An antibody Fv against a cyanobacterial ester cyclase, step by step

The starting design is an antibody Fv set against an ester cyclase from Cyanophyceae. Its second heavy-chain loop lies across a helical patch, while other loops from both chains gather around a short turn between strands and the acidic residues nearby. Every structure and outcome described here is a computational prediction, and none is a measurement.

Target sequence: MMYTQQTDYKTVIRDRFYHQAVDGNHLELIDEIFSPDCKFYASGEQEAVGRDAFKDYLSLFREALNFRHSVDDQIAEGDKVTTRWTVRGKHTKSLLGYEGRGNEVLYSGISIFEFNGSGQVVEVWSAFDQLGLHKQLGAAEPTPF

Starting design: VH: QVQLQQSGPELVRPGASVKMSCKASGYIVASSAMHWVKQRPGQALEWIGMIFESLELNTLNQKFRGKATLNVDKSSNTAYMQLSSLTSEDSAVYYCARDNGGLDYWGQGTTLTVSS VL: DIQMTQSPASLSASVGETVTITCRASENIRNSLTWYQQKQGKSPQLLVYNANKLAEGVPSRFSGSGSGTQFSLKINSLQPEDFGGYFCQHDRRPPITFGGGTKLEVK

This is the structural model for those sequences.
């Protein structure tokens, strides 16, 4: 069995970030996992936000959705880890302009995490099912073609 | 105030092992990466490795595999480095340094002399 | 491994002058470049991180620039306390490596 740095990085992302920091509401772990200058690129955004703004974003979504993540797949090469994830939650508070009605939400995405030489994440790219999320929050269903 | 206090100088014979300490105050050592660096006169500094205890990361420069072992004792807030099978090439000053967006705090250094 | 080539190895200058020290990385390290000062017999001290960000307490006469593979540390209006050693470091990916250093001496 190969004991590689990529295996350690996958575990940091799956266990420390998703299970503990995000789902376990231990947002102080964000300061350990991500460098102070980490750049976070949200789905469709060309400009990154910083680590503090990212924590605020997670808090907002968590408060509104009380979500949990499953890590469905991970691929690592070199200093990068790609994670395919699914969110399950319940929409109980205002989010993205939609009031919560207690309905369940389910959406998925992919995030790419890049590590530096000190074992911290310095860049995150994410893409997720934005249309599916907005539809579940209450947006009008688009007309099929 | 962050401080890193390293153990005192070591004079040892070839073939022995040595264990150096780096006691942290002003922060929790397990919650940041701790790097170890070797400095010999007339040479560039060499990175030995790092340990980030809370993330369970322990990475060595390939050059130091089998030579160096890195550990953290959370209860004493102290990082350790052990060097084994010492030779004269291991004579150097050794530093521990905390990573927080750069190596922002360094210990005072531990001088190791391996004499034949 | 990523190699850091620093120049010059030594430099003589007078108080009040402006000097520039350079580092070149053997491959793209984006902004993962750090500068340190080291006085003889002392531990290194952080000056600049992320290529151009000044560390806490470092005088504004120090500045870092560059990205990718070419980086510079500039010291404007040298003061007596600025003489000593300087070196760069990357942390793009393991192993972390250092430049060979520059000794800045009073003329």
């Amino acid at each position: 069995m190969m004991y590689t740095q990529q295996t350690d990085y996958k575990t940091v992302i799956r266990d420390r970030f998703y299970h503990q920091a995000v789902d376990g509401n231990h947002l102080e772990l964000i300061d350990e996992i991500f460098s102070p200058d980490c750049k976070f690129y949200a789905s469709g955004e060309q400009e990154a936000v910083g680590r503090d703004a990212f924590k605020d974003y997670l808090s907002l979504f968590r408060e509104a959705l009380n979500f949990r993540h499953s890590v469905d797949d991970q691929i690592a090469e070199g200093d990068k880890v790609t994670t395919r994830w699914t969110v399950r939650g319940k929409h109980t508070k205002s989010l993205l302009g939609y009031e919560g009605r207690g309905n369940e939400v389910l959406y998925s995405g992919i995030s790419i995490f890049e590590f530096n030489g000190s074992g911290q994440v310095v860049e995150v790219w994410s893409a997720f099912d934005q249309l599916g999320l907005h539809k579940q929050l209450g947006a009008a269903e688009p007309t099929p073609f | 105030q962050v401080q890193l206090q390293q153990s005192g100088p070591e004079l040892v014979r070839p073939g022995a092992s040595v264990k150096m300490s780096c006691k942290a105050s002003g922060y929790i050592v397990a919650s940041s990466a701790m790097h170890w660096v070797k400095q010999r006169p007339g040479q560039a500094l060499e990175w030995i490795g790092m340990i980030f205890e809370s993330l369970e990361l322990n990475t060595l420069n390939q050059k130091f595999r089998g030579k160096a072992t890195l550990n953290v004792d959370k209860s004493s807030n102290t990082a350790y480095m052990q060097l084994s099978s010492l030779t004269s090439e291991d004579s150097a000053v050794y530093y521990c340094a905390r990573d927080n967006g750069g190596l922002d705090y360094w210990g005072q250094g531990t001088t190791l002399t391996v004499s034949s | 491994d990523i190699q850091m080539t620093q120049s010059p190895a030594s430099l003589s200058a007078s108080v009040g002058e402006t000097v520039t020290i350079t580092c070149r990385a053997s491959e793209n390290i984006r902004n993962s470049l750090t500068w340190y000062q080291q006085k003889q017999g002392k531990s290194p001290q952080l000056l600049v991180y992320n290529a151009n960000k000044l560390a806490e307490g470092v005088p504004s006469r120090f500045s870092g620039s560059g990205s990718g593979t070419q980086f510079s540390l500039k010291i404007n209006s040298l003061q007596p306390e600025d003489f000593g050693g300087y070196f760069c470091q990357h942390d793009r990916r393991p192993p972390i490596t250092f430049g060979g250093g520059t000794k800045l001496e009073v003329k």

Antibody residues are marked HC for the heavy chain or LC for the light chain, and unmarked residues belong to the target. Numbering runs sequentially along each chain, without a standard antibody scheme.

On the helical side, HC L55 and HC L57 provide hydrophobic packing, and HC S31, HC F52 and HC S54 surround E32. In the turn, S118 hydrogen bonds with HC H35 and HC D99, while G117 makes a backbone hydrogen bond with LC D91. Salt bridges join LC R30 to E114 and E123, LC R92 to D79 and E114, and LC K53 to D37. Each step is compared with the parent sequence, the best design up to that point.

The first step combines HC L55A with LC R92K, and the modelled interface deteriorates sharply. The variant has no reliable pose, so only the old contacts offer clues. The leucine packs against V12, R16, E32 and I33, which alanine is probably too short to span. Lysine keeps the charge that LC R92 presents to D79 and E114, making lost packing the likelier cause, although this step cannot separate the two.

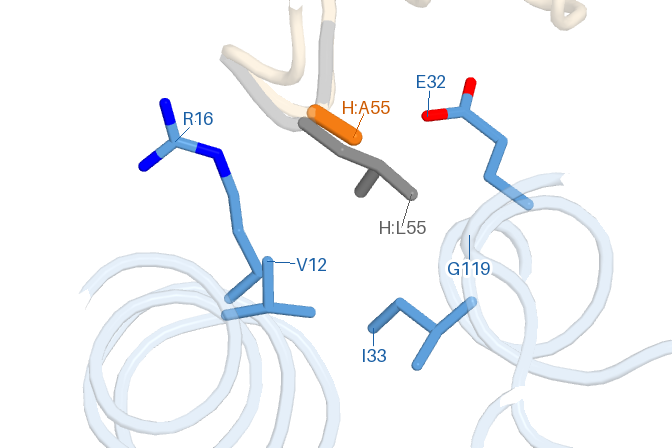
HC L55A laid onto the parent's pose near V12, R16, E32 and I33, with the old side chain in gray, the new one in orange and target residues in blue. The close-ups each come from a single predicted structure, whose polar contacts are dashed; the description keeps to bonds found in a majority of the models.

Next comes HC L55W alone, which also brings a steep deterioration. Again the prediction cannot place the antibody with confidence. Tryptophan offers plenty of hydrophobic surface, but its rigid double ring may not fit where leucine nestles between the helices.

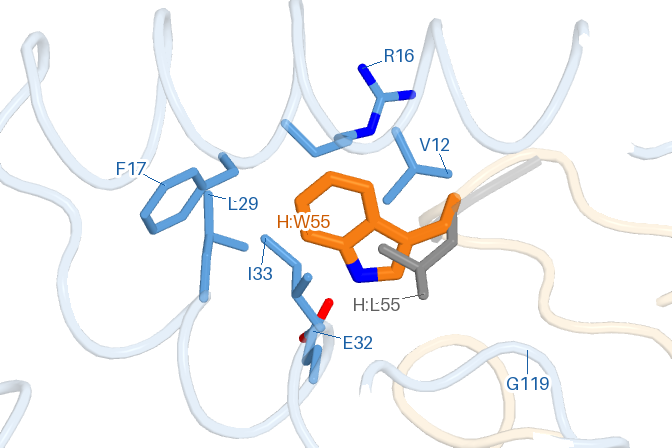
HC L55W laid onto the parent's pose among V12, R16, F17, L29, E32 and I33.

With HC S31W, the modelled interface deteriorates severely. Serine both touches E32 and hydrogen bonds to it, whereas tryptophan only rests against it. That seems a small change for so large a decline, and the bulk of the indole may be an added burden.

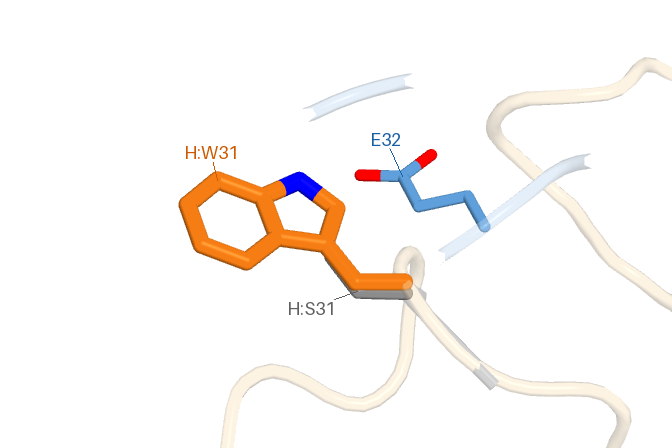
HC S31W beside E32.

Pairing HC F52Y with HC E56I makes the modelled interface deteriorate. Phenylalanine packs against E32 and Q120. Tyrosine stays on E32 and hydrogen bonds to its backbone, but leaves Q120, and the bond from HC S31 to E32 disappears. Isoleucine, being uncharged, gives up the salt bridge from HC E56 to R16 and finds no lasting contact. Either substitution could be responsible.

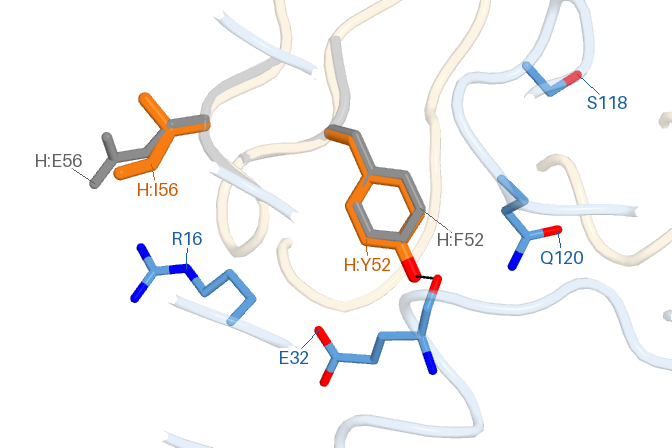
HC F52Y and HC E56I with R16, E32, S118 and Q120.

HC F52L and LC K53R go in together, and the deterioration is drastic. No dependable pose emerges. Leucine removes the flat ring lying against E32 and Q120, while arginine keeps the charge facing D37 but changes its shape and reach. Both look conservative on paper, and their effects cannot be untangled.

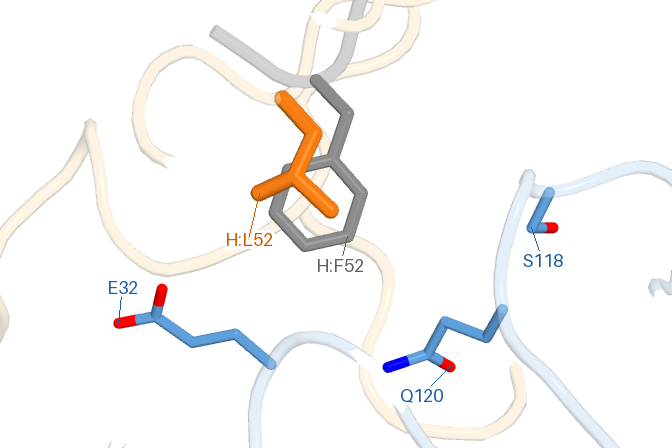
HC F52L near E32, S118 and Q120.

The following step, HC M50Y with LC R92H, also makes the modelled interface deteriorate greatly. The antibody's position is again uncertain. Flexible methionine fits against S118, where a stiff ring might crowd the turn. Histidine is shorter than arginine and mostly neutral, so it is an unlikely stand-in for the salt bridges to D79 and E114.

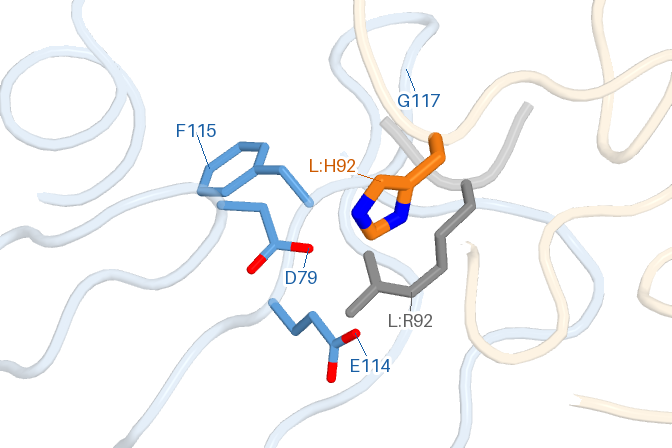
LC R92H near D79, E114, F115 and G117.

Taken alone, HC F52Y causes the modelled interface to deteriorate. As before, tyrosine bonds to the E32 backbone and leaves Q120, and HC S31 loses its hydrogen bond. This time HC E56 remains and gains packing against R16. The tyrosine is therefore enough to cause a decline, perhaps because its hydroxyl makes the side chain too long for this spot.

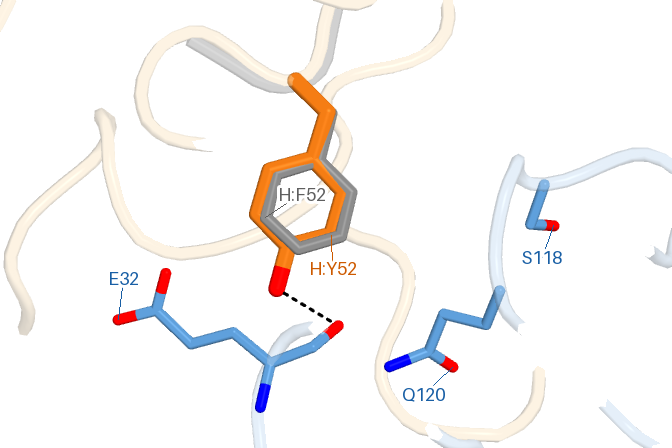
HC F52Y with E32, S118 and Q120.

At the same position, HC F52H improves the modelled interface. Histidine keeps the packing on E32, yet it too loses Q120 and the HC S31 hydrogen bond, so the contacts do not explain the gain. A compact, polar ring may simply suit the neighbouring glutamate better. HC H52 becomes part of the parent sequence.

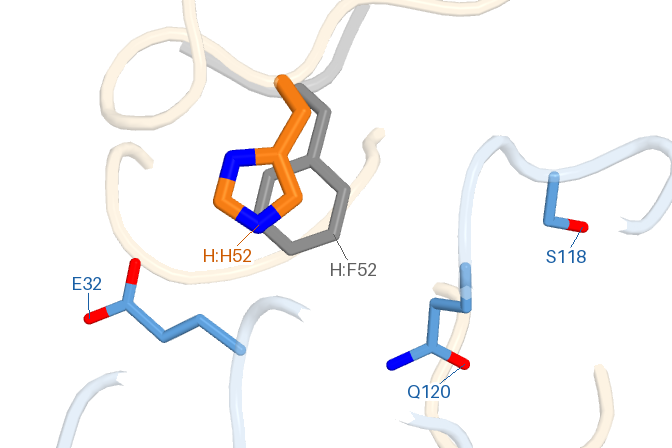
HC F52H with E32, S118 and Q120.

When HC S31Y is combined with LC R92N, the modelled interface deteriorates. Tyrosine packs against E32, which the serine now only grazes. Asparagine gives up the salt bridge to E114 and merely brushes D79, F115, N116 and G117. LC R30 also loses its bridge to E123, and LC P94 its packing on G117. Weaker charge pairing is a plausible cause, though the tyrosine may contribute.

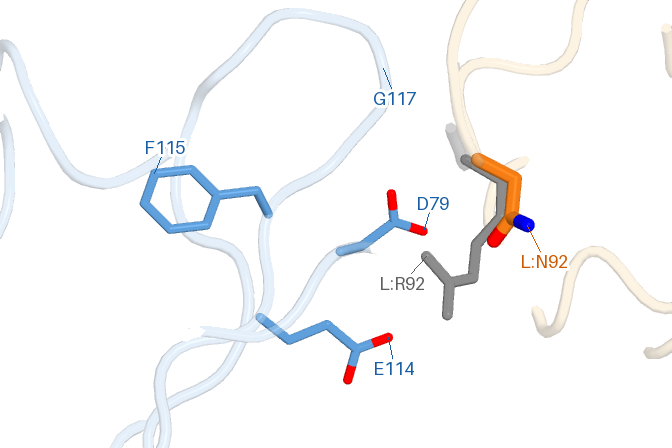
LC R92N near D79, E114, F115 and G117.

A major deterioration follows HC S54D with HC L57Y. This variant yields no trustworthy pose. In the parent, the serine hydrogen bonds to E32 and, through its backbone, to R16, so aspartate would put one negative charge beside another. Tyrosine, meanwhile, may overfill the leucine's place among D8, Y9, V12 and G119.

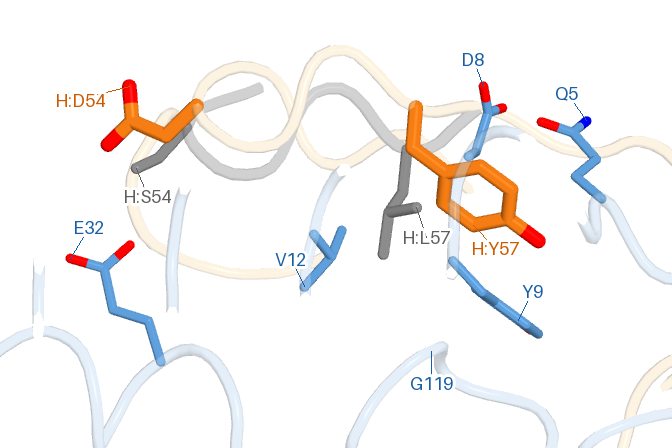
HC S54D and HC L57Y laid onto the parent's pose near D8, Y9, V12, E32 and G119.

With HC L57I, the modelled interface deteriorates. Isoleucine still reaches V12 and G119 but lets go of D8 and Y9. It is the same size as leucine and branches closer to the backbone, which suggests that this site responds to shape as well as hydrophobicity.

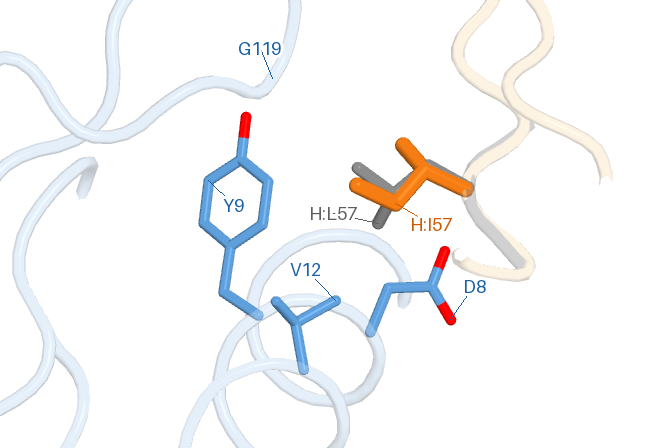
HC L57I with D8, Y9, V12 and G119.

LC P95F makes the modelled interface deteriorate heavily. The proline has no consistent target contact, while phenylalanine reaches M1. LC D91 gains contacts with N116 and S118, but LC K53 loses its salt bridge to D37. Proline may be holding the loop in a useful shape, and the new contacts evidently do not compensate for the change.

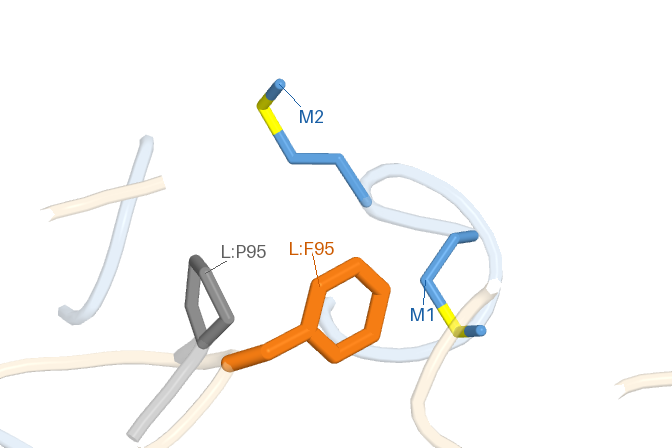
LC P95F near M1 and M2.

HC D99N and LC P94Q arrive together, and the modelled interface improves. Asparagine keeps the aspartate's hydrogen bond to S118, packs against that residue and adds a bond to Q120. Glutamine preserves the proline's packing on G117 while bonding to its backbone and to Q5. Amides can both donate and accept hydrogen bonds, which probably suits this polar, uncharged turn. Neither substitution can be credited alone, and both join the parent sequence.

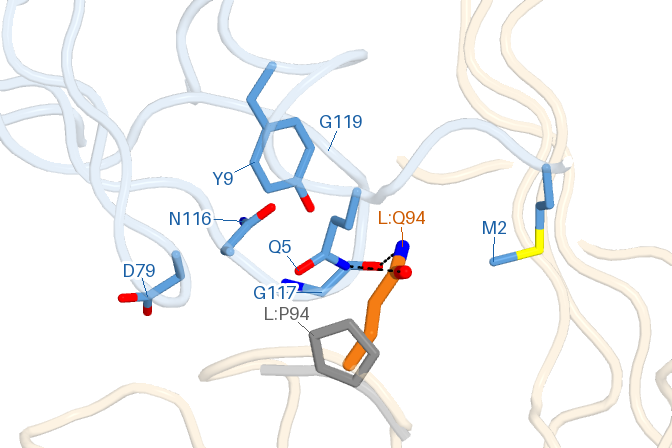
LC P94Q with surrounding target residues, including Q5, N116 and G117.

On this parent, HC L55F produces a large deterioration. Phenylalanine keeps the leucine's packing on R16, E32 and I33 and also reaches V12. However, HC H35 loses its hydrogen bond to S118, and HC H52 and HC S54 lose their respective packing and hydrogen bond with E32. The ring seems to fit at its neighbours' expense. Together with the alanine and tryptophan variants, this points to a site sized for leucine.

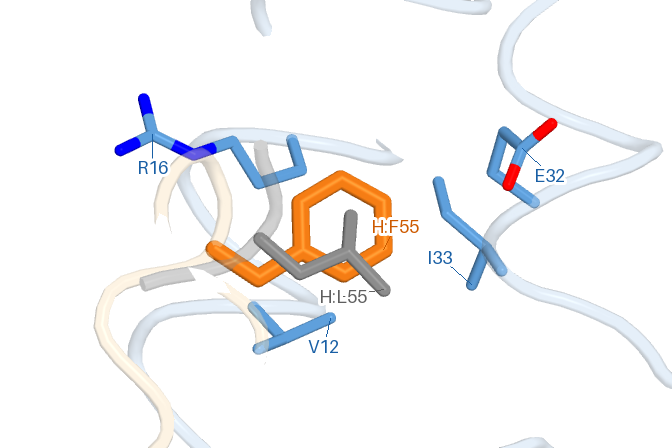
HC L55F among V12, R16, E32 and I33.

The modelled interface improves with HC S31H plus HC G101R. Histidine packs on E32, as serine does in the current parent. Where glycine only skims P36, arginine lies against P36 and D37 and forms a salt bridge with D37. HC A33 also settles against S118, and the HC N100 backbone bonds to Q120. The new charge pair is an appealing explanation, but it is not tested separately. Both substitutions are carried forward.

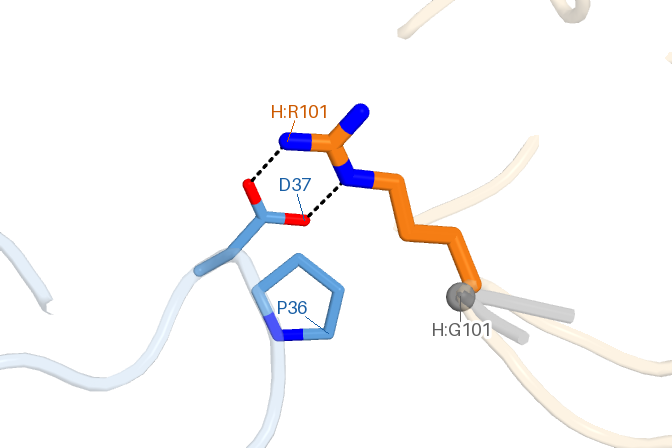
HC G101R beside P36 and D37.

LC N50L with LC D91G leaves the modelled interface essentially unchanged. Leucine trades the asparagine's hydrogen bond to D37 for packing, and HC A33 slips off S118. Glycine keeps the bond to G117, which runs from backbone to backbone and needs no side chain. The parent sequence stays as it is.

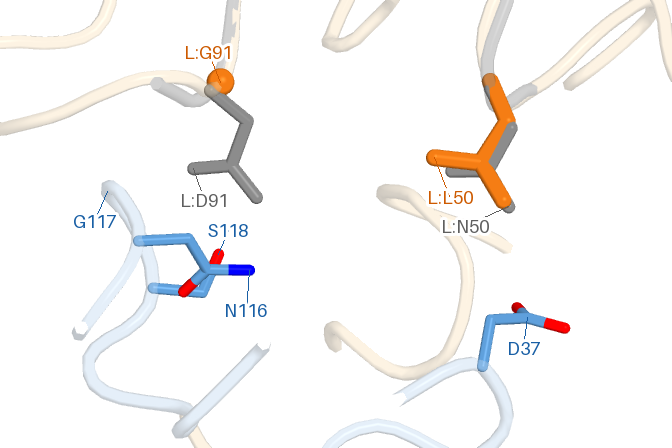
LC N50L and LC D91G with D37, N116, G117 and S118.

With LC R30K and LC R92K, the modelled interface holds about level. The lysines reproduce the arginines' salt bridges, LC K30 with E114 and LC K92 with D79 and E114. Either long, positive side chain appears to serve, which also casts more suspicion on HC L55A in the first step. Neither lysine is adopted.

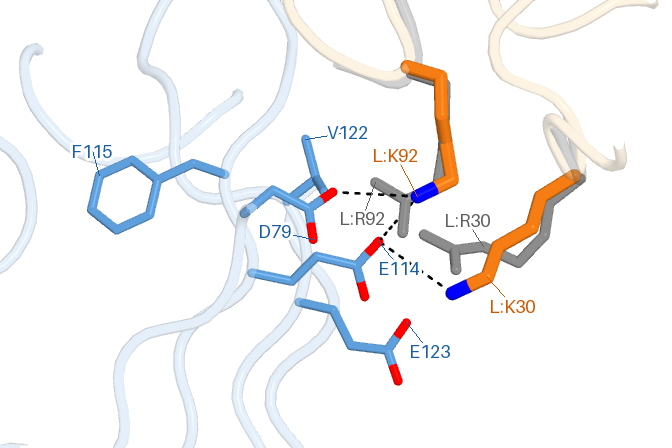
LC R30K and LC R92K near D79, E114 and E123.

The best design overall carries HC S31H, HC F52H, HC D99N, HC G101R and LC P94Q. Its modelled interface is greatly improved over the start and is predicted with confidence.

Final design: VH: QVQLQQSGPELVRPGASVKMSCKASGYIVAHSAMHWVKQRPGQALEWIGMIHESLELNTLNQKFRGKATLNVDKSSNTAYMQLSSLTSEDSAVYYCARNNRGLDYWGQGTTLTVSS VL: DIQMTQSPASLSASVGETVTITCRASENIRNSLTWYQQKQGKSPQLLVYNANKLAEGVPSRFSGSGSGTQFSLKINSLQPEDFGGYFCQHDRRQPITFGGGTKLEVK

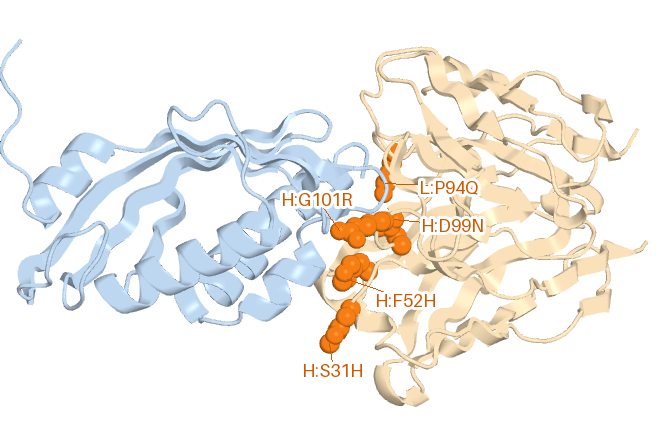
The final complex, with the target in pale blue, the antibody in pale orange and side chains that differ from the start as orange spheres.

On this target's helical patch, the predictions favor a close fit: leucine at HC 55 against R16 and I33, and leucine at HC 57 against D8, Y9, V12 and G119. Around E32, they favor histidine at HC 52 and a hydrogen-bonding serine at HC 54, and accommodate histidine at HC 31. The turn from G117 to Q120 appears to want polar partners, namely HC H35, the amides of HC N99 and LC Q94, and the backbone at LC 91, with HC M50 packed alongside. The acidic residues are best met by long, positive side chains: arginine at HC 101 for D37, and arginine or lysine at LC 30 for E114 and at LC 92 for D79 and E114.

The predictions argue against resizing or reshaping the two leucines, placing tryptophan at HC 31 or tyrosine at HC 52, and exchanging LC P95 for phenylalanine. Less certainly, since these changes appear only in pairs, they discourage an acid at HC 54, a bulky ring at HC 50 and loss of the charge at LC 92.